Shaping a minibinder against the bacterial protein HU

An isoleucine in a loop was the landmark of this site on the bacterial DNA-binding protein HU: side chains from two helices of an 88-residue minibinder gathered around it. All structures and binding outcomes described here were computed predictions, with nothing measured.

Target sequence: MANKAALIERVAEKTGLTKKDATVAVDAVFETIQDALVDGEKVQLIGFGNFEVRERAARKGRNPQTGEEIEIPASKVPAFKPGKSLKDAVK

Starting binder: SYKEEIKNGRKQAIKLYDESEEVYKKKKVSKKTKKFLEELMDQAEEDEKDLKELEKKSGEEARKEARSLIASKKVHLIIIYVLKKKYS

Computed backbone of the complex, before any changes:
């Protein structure tokens, strides 16, 4: 089973970076993606896929205790859209 | 400001292109990595042009598009930094 520590070790091996430098690079990538998504922006990674935020619209619902109509607020969900290369690689 | 964000984003796209080209020219770079770098250079060039056009626009939609292009460039610059170290 792979985890973040294993990913960092593998990055260091592939690149010749020290484990410390690989940790900084990996953390910076994830932080940059997260910051963009928090602001509602998309991130396109060539040869991998796109990160984006999807919205579910606000809708009307009904309070089962009172019968009163209520608004169910809009929600946001992060999403990953794999690109063609990644989809083909796992086939 | 928006204009300053665009100016910095265009600089980032140019830097991405130049650094990708630098790695591309290394003799040990695999065919797979060369194809990736070609795609990065093409995208960086297109993004720089798109940012020029977005500078002329106003409104939230234009700003969101510009910032999305810039965010993508920031991530790719980290990746290129890593690749430069690999092939240094």
């Amino acid at each position: 089973m792979a985890n973040k520590a294993a990913l960092i070790e593998r990055v260091a091996e592939k690149t010749g970076l020290t484990k410390k430098d690989a940790t900084v690079a990996v953390d910076a990538v994830f932080e940059t993606i997260q910051d963009a998504l928090v602001d509602g922006e998309k991130v396109q990674l060539i040869g991998f896929g796109n990160f984006e935020v999807r919205e579910r619209a606000a809708r009307k619902g009904r309070n089962p205790q009172t019968g009163e109509e209520i608004e169910i607020p809009a929600s946001k969900v992060p999403a990953f859209k794999p690109g063609k290369s990644l989809k083909d690689a796992v086939k | 400001s928006y204009k300053e964000e665009i100016k910095n984003g265009r600089k980032q796209a140019i830097k991405l292109y130049d650094e990708s080209e630098e790695v591309y020219k290394k003799k040990k770079v695999s065919k797979k990595t060369k194809k990736f770098l070609e795609e990065l250079m093409d995208q960086a060039e297109e993004d720089e042009k798109d940012l020029k056009e977005l500078e002329k626009k106003s409104g939230e939609e234009a700003r969101k598009e510009a910032r999305s292009l810039i965010a993508s460039k920031k991530v790719h610059l980290i990746i290129i930094y890593v690749l430069k170290k690999k092939y240094s």

That isoleucine was the target's Ile46, and the binder's second helix met it with Phe36, Glu39, Leu40 and Gln43. The third helix, carrying the binder positions from 64 to 86, followed the target from Glu41 to Ile46, crossed a helical surface between Ala25 and Thr32, and reached Thr15 and Leu17. Each trial mutated the best binder so far, called the baseline.

Trial 1. A71E and K86A changed Ala71, which grazed the target's Thr32, Ala36 and Glu41 through Val43, and Lys86, which rested on the target's Thr15. The variant was dropped, with far worse predicted binding. No reliable complex emerged. Glutamate may have been too large, or repelled by the target's Glu41, though losing the lysine could also have mattered.

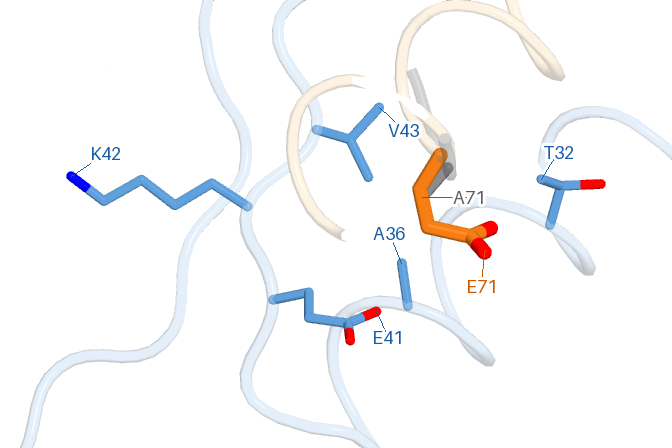
A71E is shown with the old side chain gray, the new one orange, and target Thr32, Ala36, Glu41, Lys42 and Val43 blue. Only one of the repeated predictions is pictured each time, with dashes for its possible hydrogen bonds; the text goes by what most predictions agree on, which may be fewer bonds.

Trial 2. H76V and I78L altered His76, which lay against the target's Leu45 and Ile46 and hydrogen-bonded to the Ile46 backbone, and Ile78, which covered the target's Ala25, Ala28 and Val29. Predicted binding deteriorated sharply, and the binder could not be placed with confidence. Valine's side chain cannot hydrogen-bond, and leucine's different branching may have fitted the helical surface poorly.

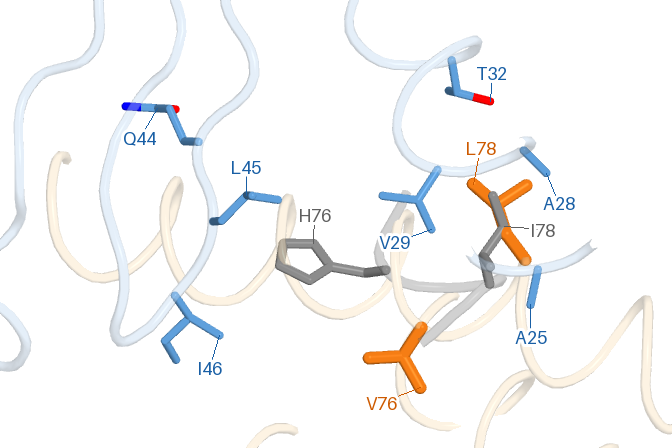
I78L and H76V appear with target Ala25, Ala28, Val29, Leu45 and Ile46.

Trial 3. V75L enlarged a valine seated on the target's Thr32 and Leu45, while K86L replaced the lysine on the target's Thr15. This variant was predicted to bind much less tightly than the baseline. Its position on HU was uncertain. Leucine perhaps overfilled the valine's space, but the two mutations could not be judged separately.

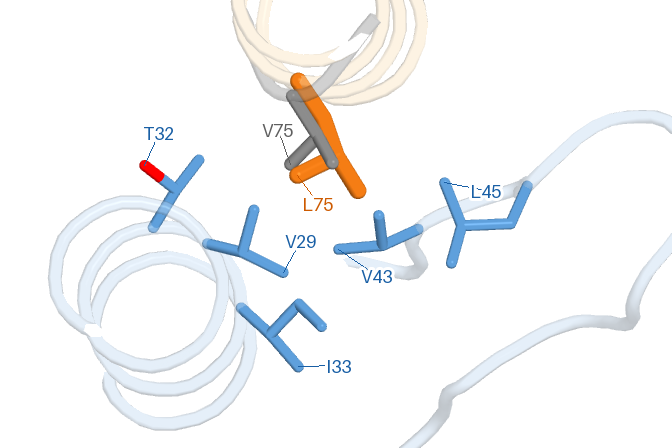
V75L is drawn among target Val29, Thr32, Ile33, Val43 and Leu45.

Trial 4. H76Q and K86M replaced the histidine bonded to the target's Ile46 backbone and the lysine beside its Thr15. I'd call the pair a heavy loser for predicted binding. Gln76 bonded to the target's Gln44 backbone instead, giving up the histidine's packing. Met86 stayed on Thr15 and the binder's Val75 gained the target's Val43, which apparently did not make up for the lost histidine contacts.

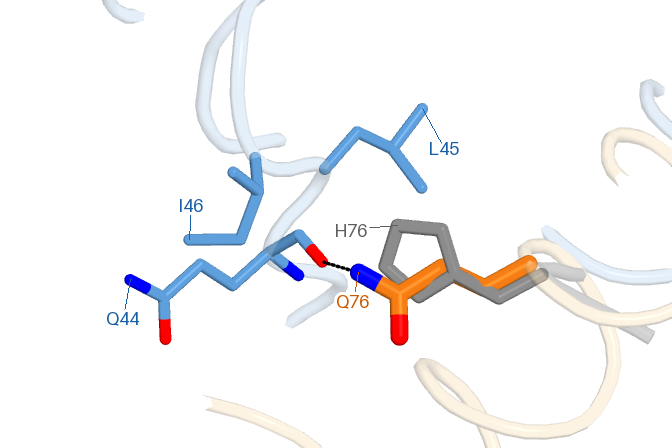
H76Q is shown beside target Gln44, Leu45 and Ile46.

Trial 5. I78V shortened the isoleucine over the target's Ala25, Ala28 and Val29, and K86L changed the partner of the target's Thr15. Computed to bind far worse, the variant was discarded. It gave no trustworthy arrangement. Small target alanines may need a side chain of isoleucine's reach, although Leu86 remained an equal suspect.

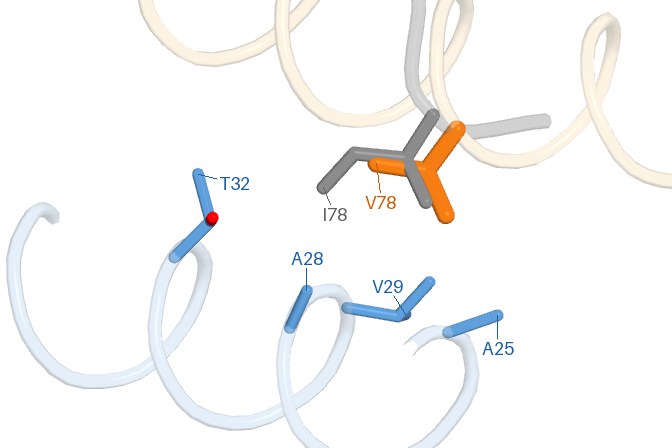
I78V appears with target Ala25, Ala28, Val29 and Thr32.

Trial 6. I78T and K86E revisited the same residues, the isoleucine on the target's nonpolar helical patch and the lysine on its Thr15. Modelled binding fell steeply, with no dependable complex to inspect. Threonine would have brought a hydroxyl to a greasy surface, and glutamate reversed a charge; either could have been costly.

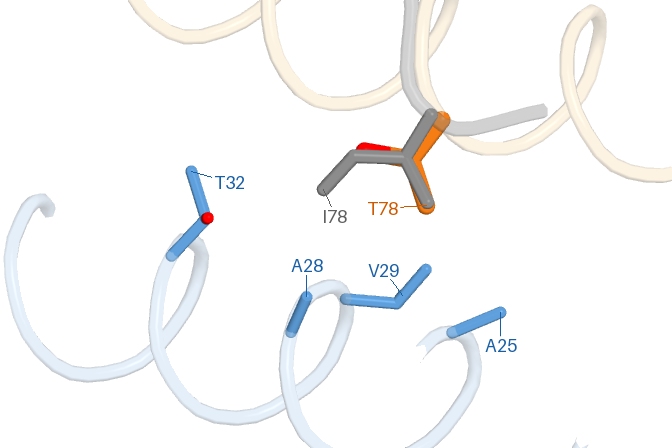
I78T is drawn with target Ala25, Ala28, Val29 and Thr32.

Trial 7. L40Y changed a second-helix leucine touching the target's Ile46, and K85Q changed a lysine lying against the target's Leu17. The variant was expected to bind far less tightly than the baseline. No convincing placement was found. Tyrosine may have crowded Ile46, or glutamine may have offered Leu17 less hydrocarbon than lysine's long stem did.

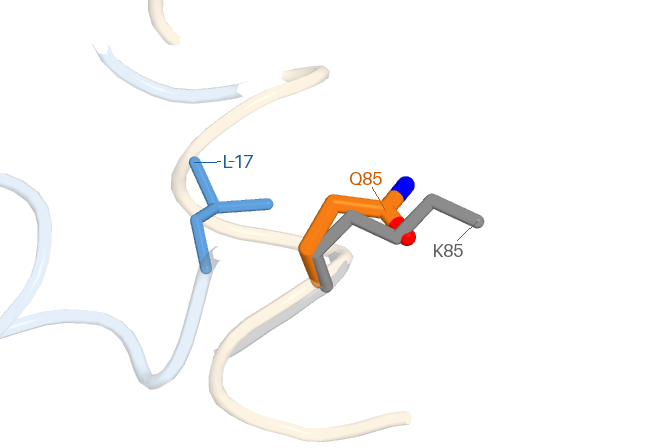
K85Q is shown next to target Leu17.

Trial 8. R67H replaced an arginine resting on the target's Glu41, and A71M replaced the alanine skimming the target near Ala36 and Val43. This pair was a predicted loser by a wide margin. The binding geometry was unresolved. Methionine is uncharged, so bulk at position 71 offered an explanation shared with trial 1, but removing a positive charge beside Glu41 was another possibility.

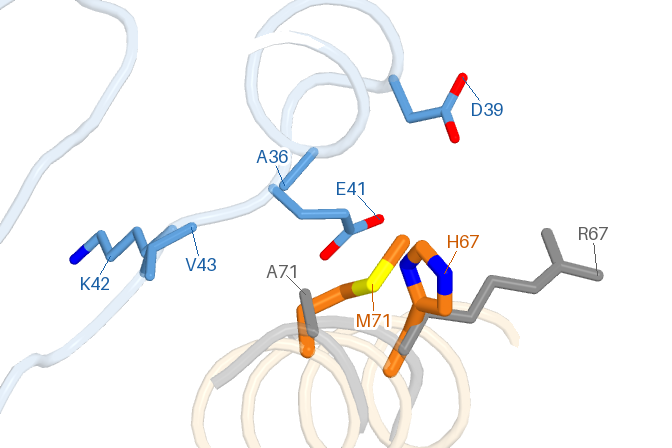
A71M and R67H appear with target Ala36, Asp39, Glu41, Lys42 and Val43.

Trial 9. L40V and E55G both lay in the second helix, where Leu40 touched the target's Ile46 and Glu55 had no lasting target contact. The variant was a keeper, predicted to bind better, and became the baseline. Val40 still met Ile46, and Gly55 made no steady contact. A smaller nonpolar residue may have settled more comfortably there, but the contacts did not explain the gain.

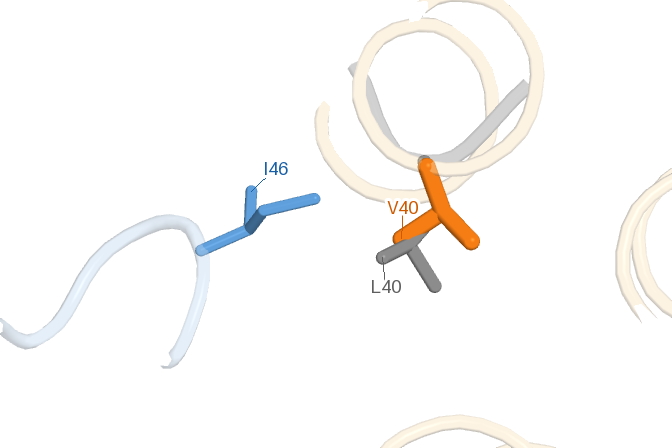
L40V is shown beside target Ile46.

Trial 10. S72L replaced a serine hydrogen-bonded to the target's Gln44 backbone, and K86T replaced the lysine on the target's Thr15. Predicted binding deteriorated greatly against the new baseline, and no credible complex formed. Leucine lacks the hydroxyl for that bond and might have pushed the helix off the target's strand, though Thr86 could have contributed.

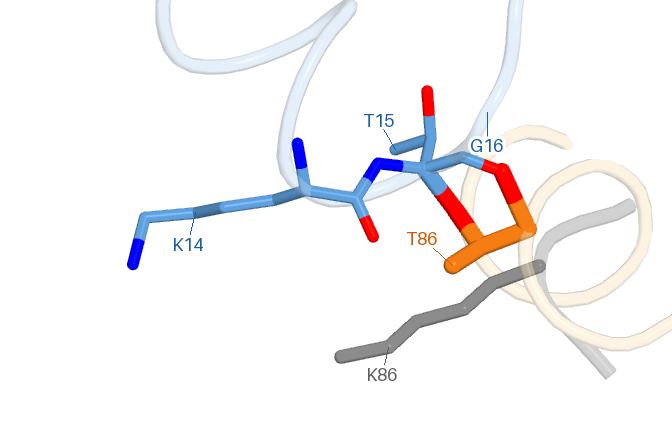
K86T is drawn with target Lys14, Thr15 and Gly16.

Trial 11. Q43F and H76N changed neighbours of the target's Ile46: the binder's Gln43 leaned on it, while His76 both packed there and bonded to its backbone. The variant was computed to bind much less tightly than the baseline. Its contacts could not be read reliably. Phenylalanine perhaps crowded the loop, and asparagine may have been too small to stand in for histidine.

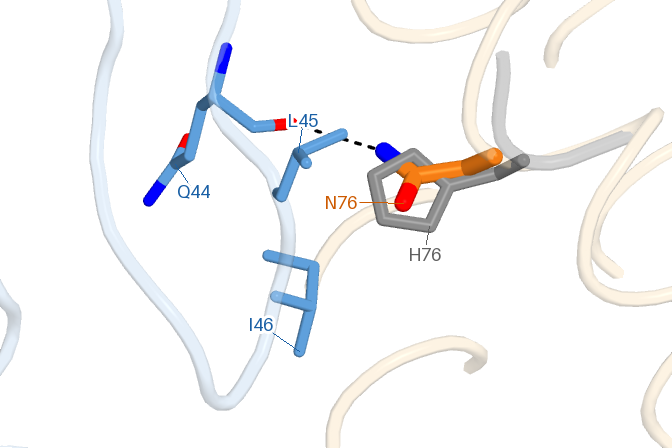
H76N appears beside target Gln44, Leu45 and Ile46.

Trial 12. F36Y added a hydroxyl to a ring touching the target's Ile46, and E38K reversed a second-helix charge with no regular target contact. I'd call the pair a winner for predicted binding, and both were carried forward. Tyr36 remained on Ile46 and Lys38 found no steady partner, while the binder's Lys86 gained a hydrogen bond to the target's Lys14 backbone. A subtle shift in seating may have helped, but neither mutation could be credited alone.

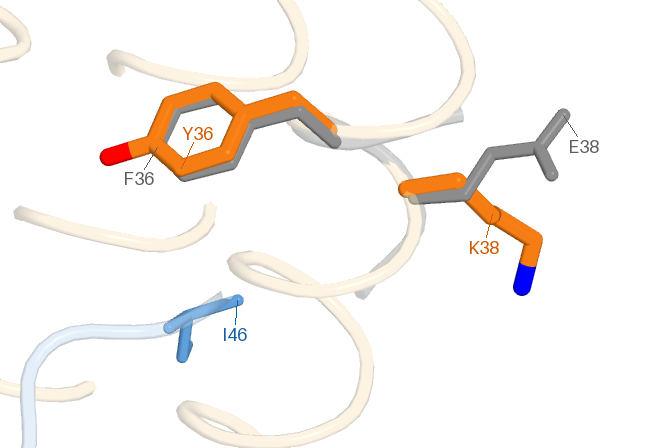
F36Y and E38K are shown with target Ile46.

Trial 13. K64L and K73M replaced third-helix lysines, the first touching the target's Gly40 and the second lacking a consistent contact. With better modelled binding, the variant was kept as the baseline. Leu64 now lay against the target's Glu41, and Met73 still had no stable partner. Leucine may have suited the hydrocarbon part of Glu41, and shedding positive charge might have helped against a basic protein.

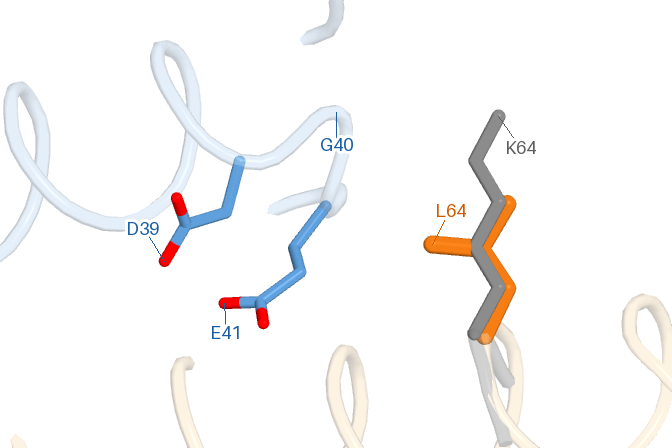
K64L is drawn with target Asp39, Gly40 and Glu41.

Trial 14. V40K changed the valine on the target's Ile46, and A71Q changed the alanine brushing the target around Ala36 and Val43. Binding was predicted to deteriorate severely. The binder found no well-defined seat. A charge beside Ile46 was plausibly unfavorable, and glutamine, like glutamate and methionine before it, may have needed more room than position 71 allowed.

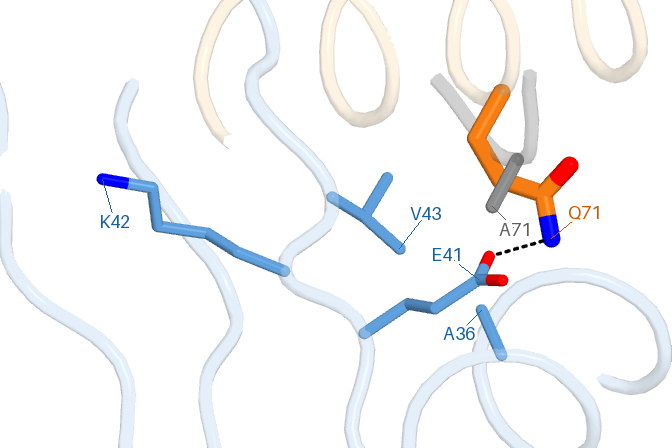
A71Q appears among target Ala36, Glu41, Lys42 and Val43.

Trial 15. Q43T shortened a glutamine on the target's Ile46, while K86E replaced the lysine that touched the target's Thr15 and bonded to its Lys14 backbone. The variant was predicted to bind far less tightly than the baseline. Thr43 and Glu86 kept the packing, but the hydrogen bond disappeared. Glutamate cannot donate to a backbone carbonyl as lysine can, a likely contributor that was not tested alone.

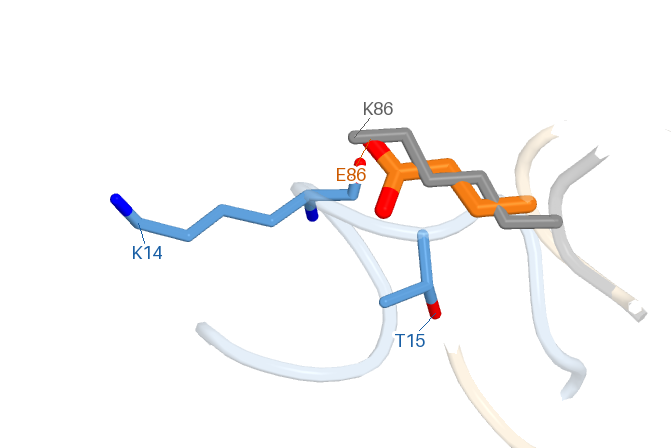
K86E is shown beside target Lys14 and Thr15.

Trial 16. D42E lengthened a second-helix aspartate with no persistent target contact, and H76Q replaced the histidine on the target's Leu45 and Ile46. I'd call this a large loss for predicted binding. Glu42 remained unengaged, Gln76 only grazed the target, and the binder's Glu39 left Ile46. The binder's Ser72 and Val75 gained packing on the target's Gln44 and Val43, respectively, suggesting a tilt toward the strand at the loop's expense.

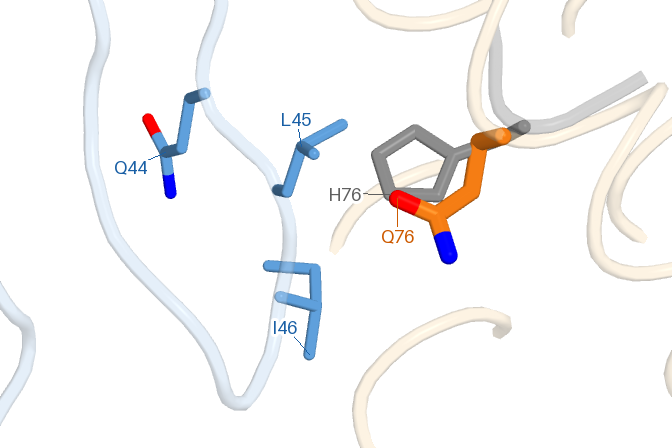
H76Q is drawn with target Gln44, Leu45 and Ile46.

Trial 17. R67K replaced the arginine on the target's Glu41, and H76N replaced the histidine bonded to the target's Ile46 backbone. The variant was dropped, its computed binding far worse. Lys67 retained Glu41, while Asn76 touched Ile46 but bonded to the target's Gln44 backbone. The binder's Glu39, Ser72 and Val75 changed contacts as in trial 16, and its Lys86 lost the backbone bond. That repeated pattern pointed toward the missing histidine, without proving it responsible.

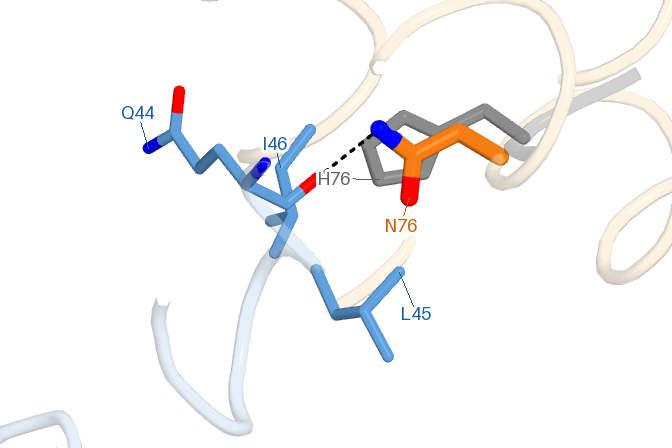
H76N is shown with target Gln44, Leu45 and Ile46.

The best design was the one from trial 13, carrying F36Y, E38K, L40V, E55G, K64L and K73M. It was predicted to bind far better than the start, with a confidently modelled interface.

Final binder: SYKEEIKNGRKQAIKLYDESEEVYKKKKVSKKTKKYLKEVMDQAEEDEKDLKELGKKSGEEARLEARSLIASMKVHLIIIYVLKKKYS

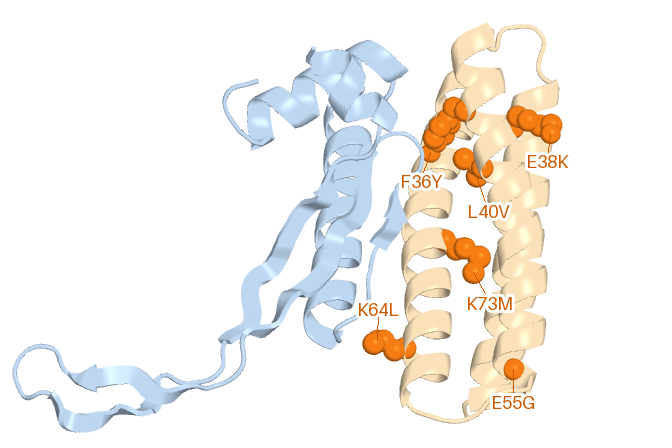
The final complex is shown with the target pale blue, the binder pale orange, and side chains that differ from the start as orange spheres.

The predictions favored a binder that enclosed the target's Ile46 with an aromatic ring at position 36, a compact nonpolar residue at 40, and the side chains of Glu39 and Gln43. They also favored hydrogen bonds to the target's backbone, from the binder's Ser68 to Lys42, Ser72 to Gln44, His76 to Ile46 and Lys86 to Lys14. Among the residues tried at 76, only histidine was seen to pair that bond with packing on both Leu45 and Ile46. The binder's branched Val75, Ile78 and Val82 covered the target around Thr32, Val29 and Leu17, with Lys85 also on Leu17, while its Leu64 and Arg67 met the target's Glu41.

The predictions disfavored variants that enlarged the binder's Ala71, Ser72 or Val75, reshaped Ile78, put bulk or charge at position 40, or replaced His76 or Lys86. Because mutations always came in pairs, these preferences remained inferences, firmest where a position gave the same result alongside different partners.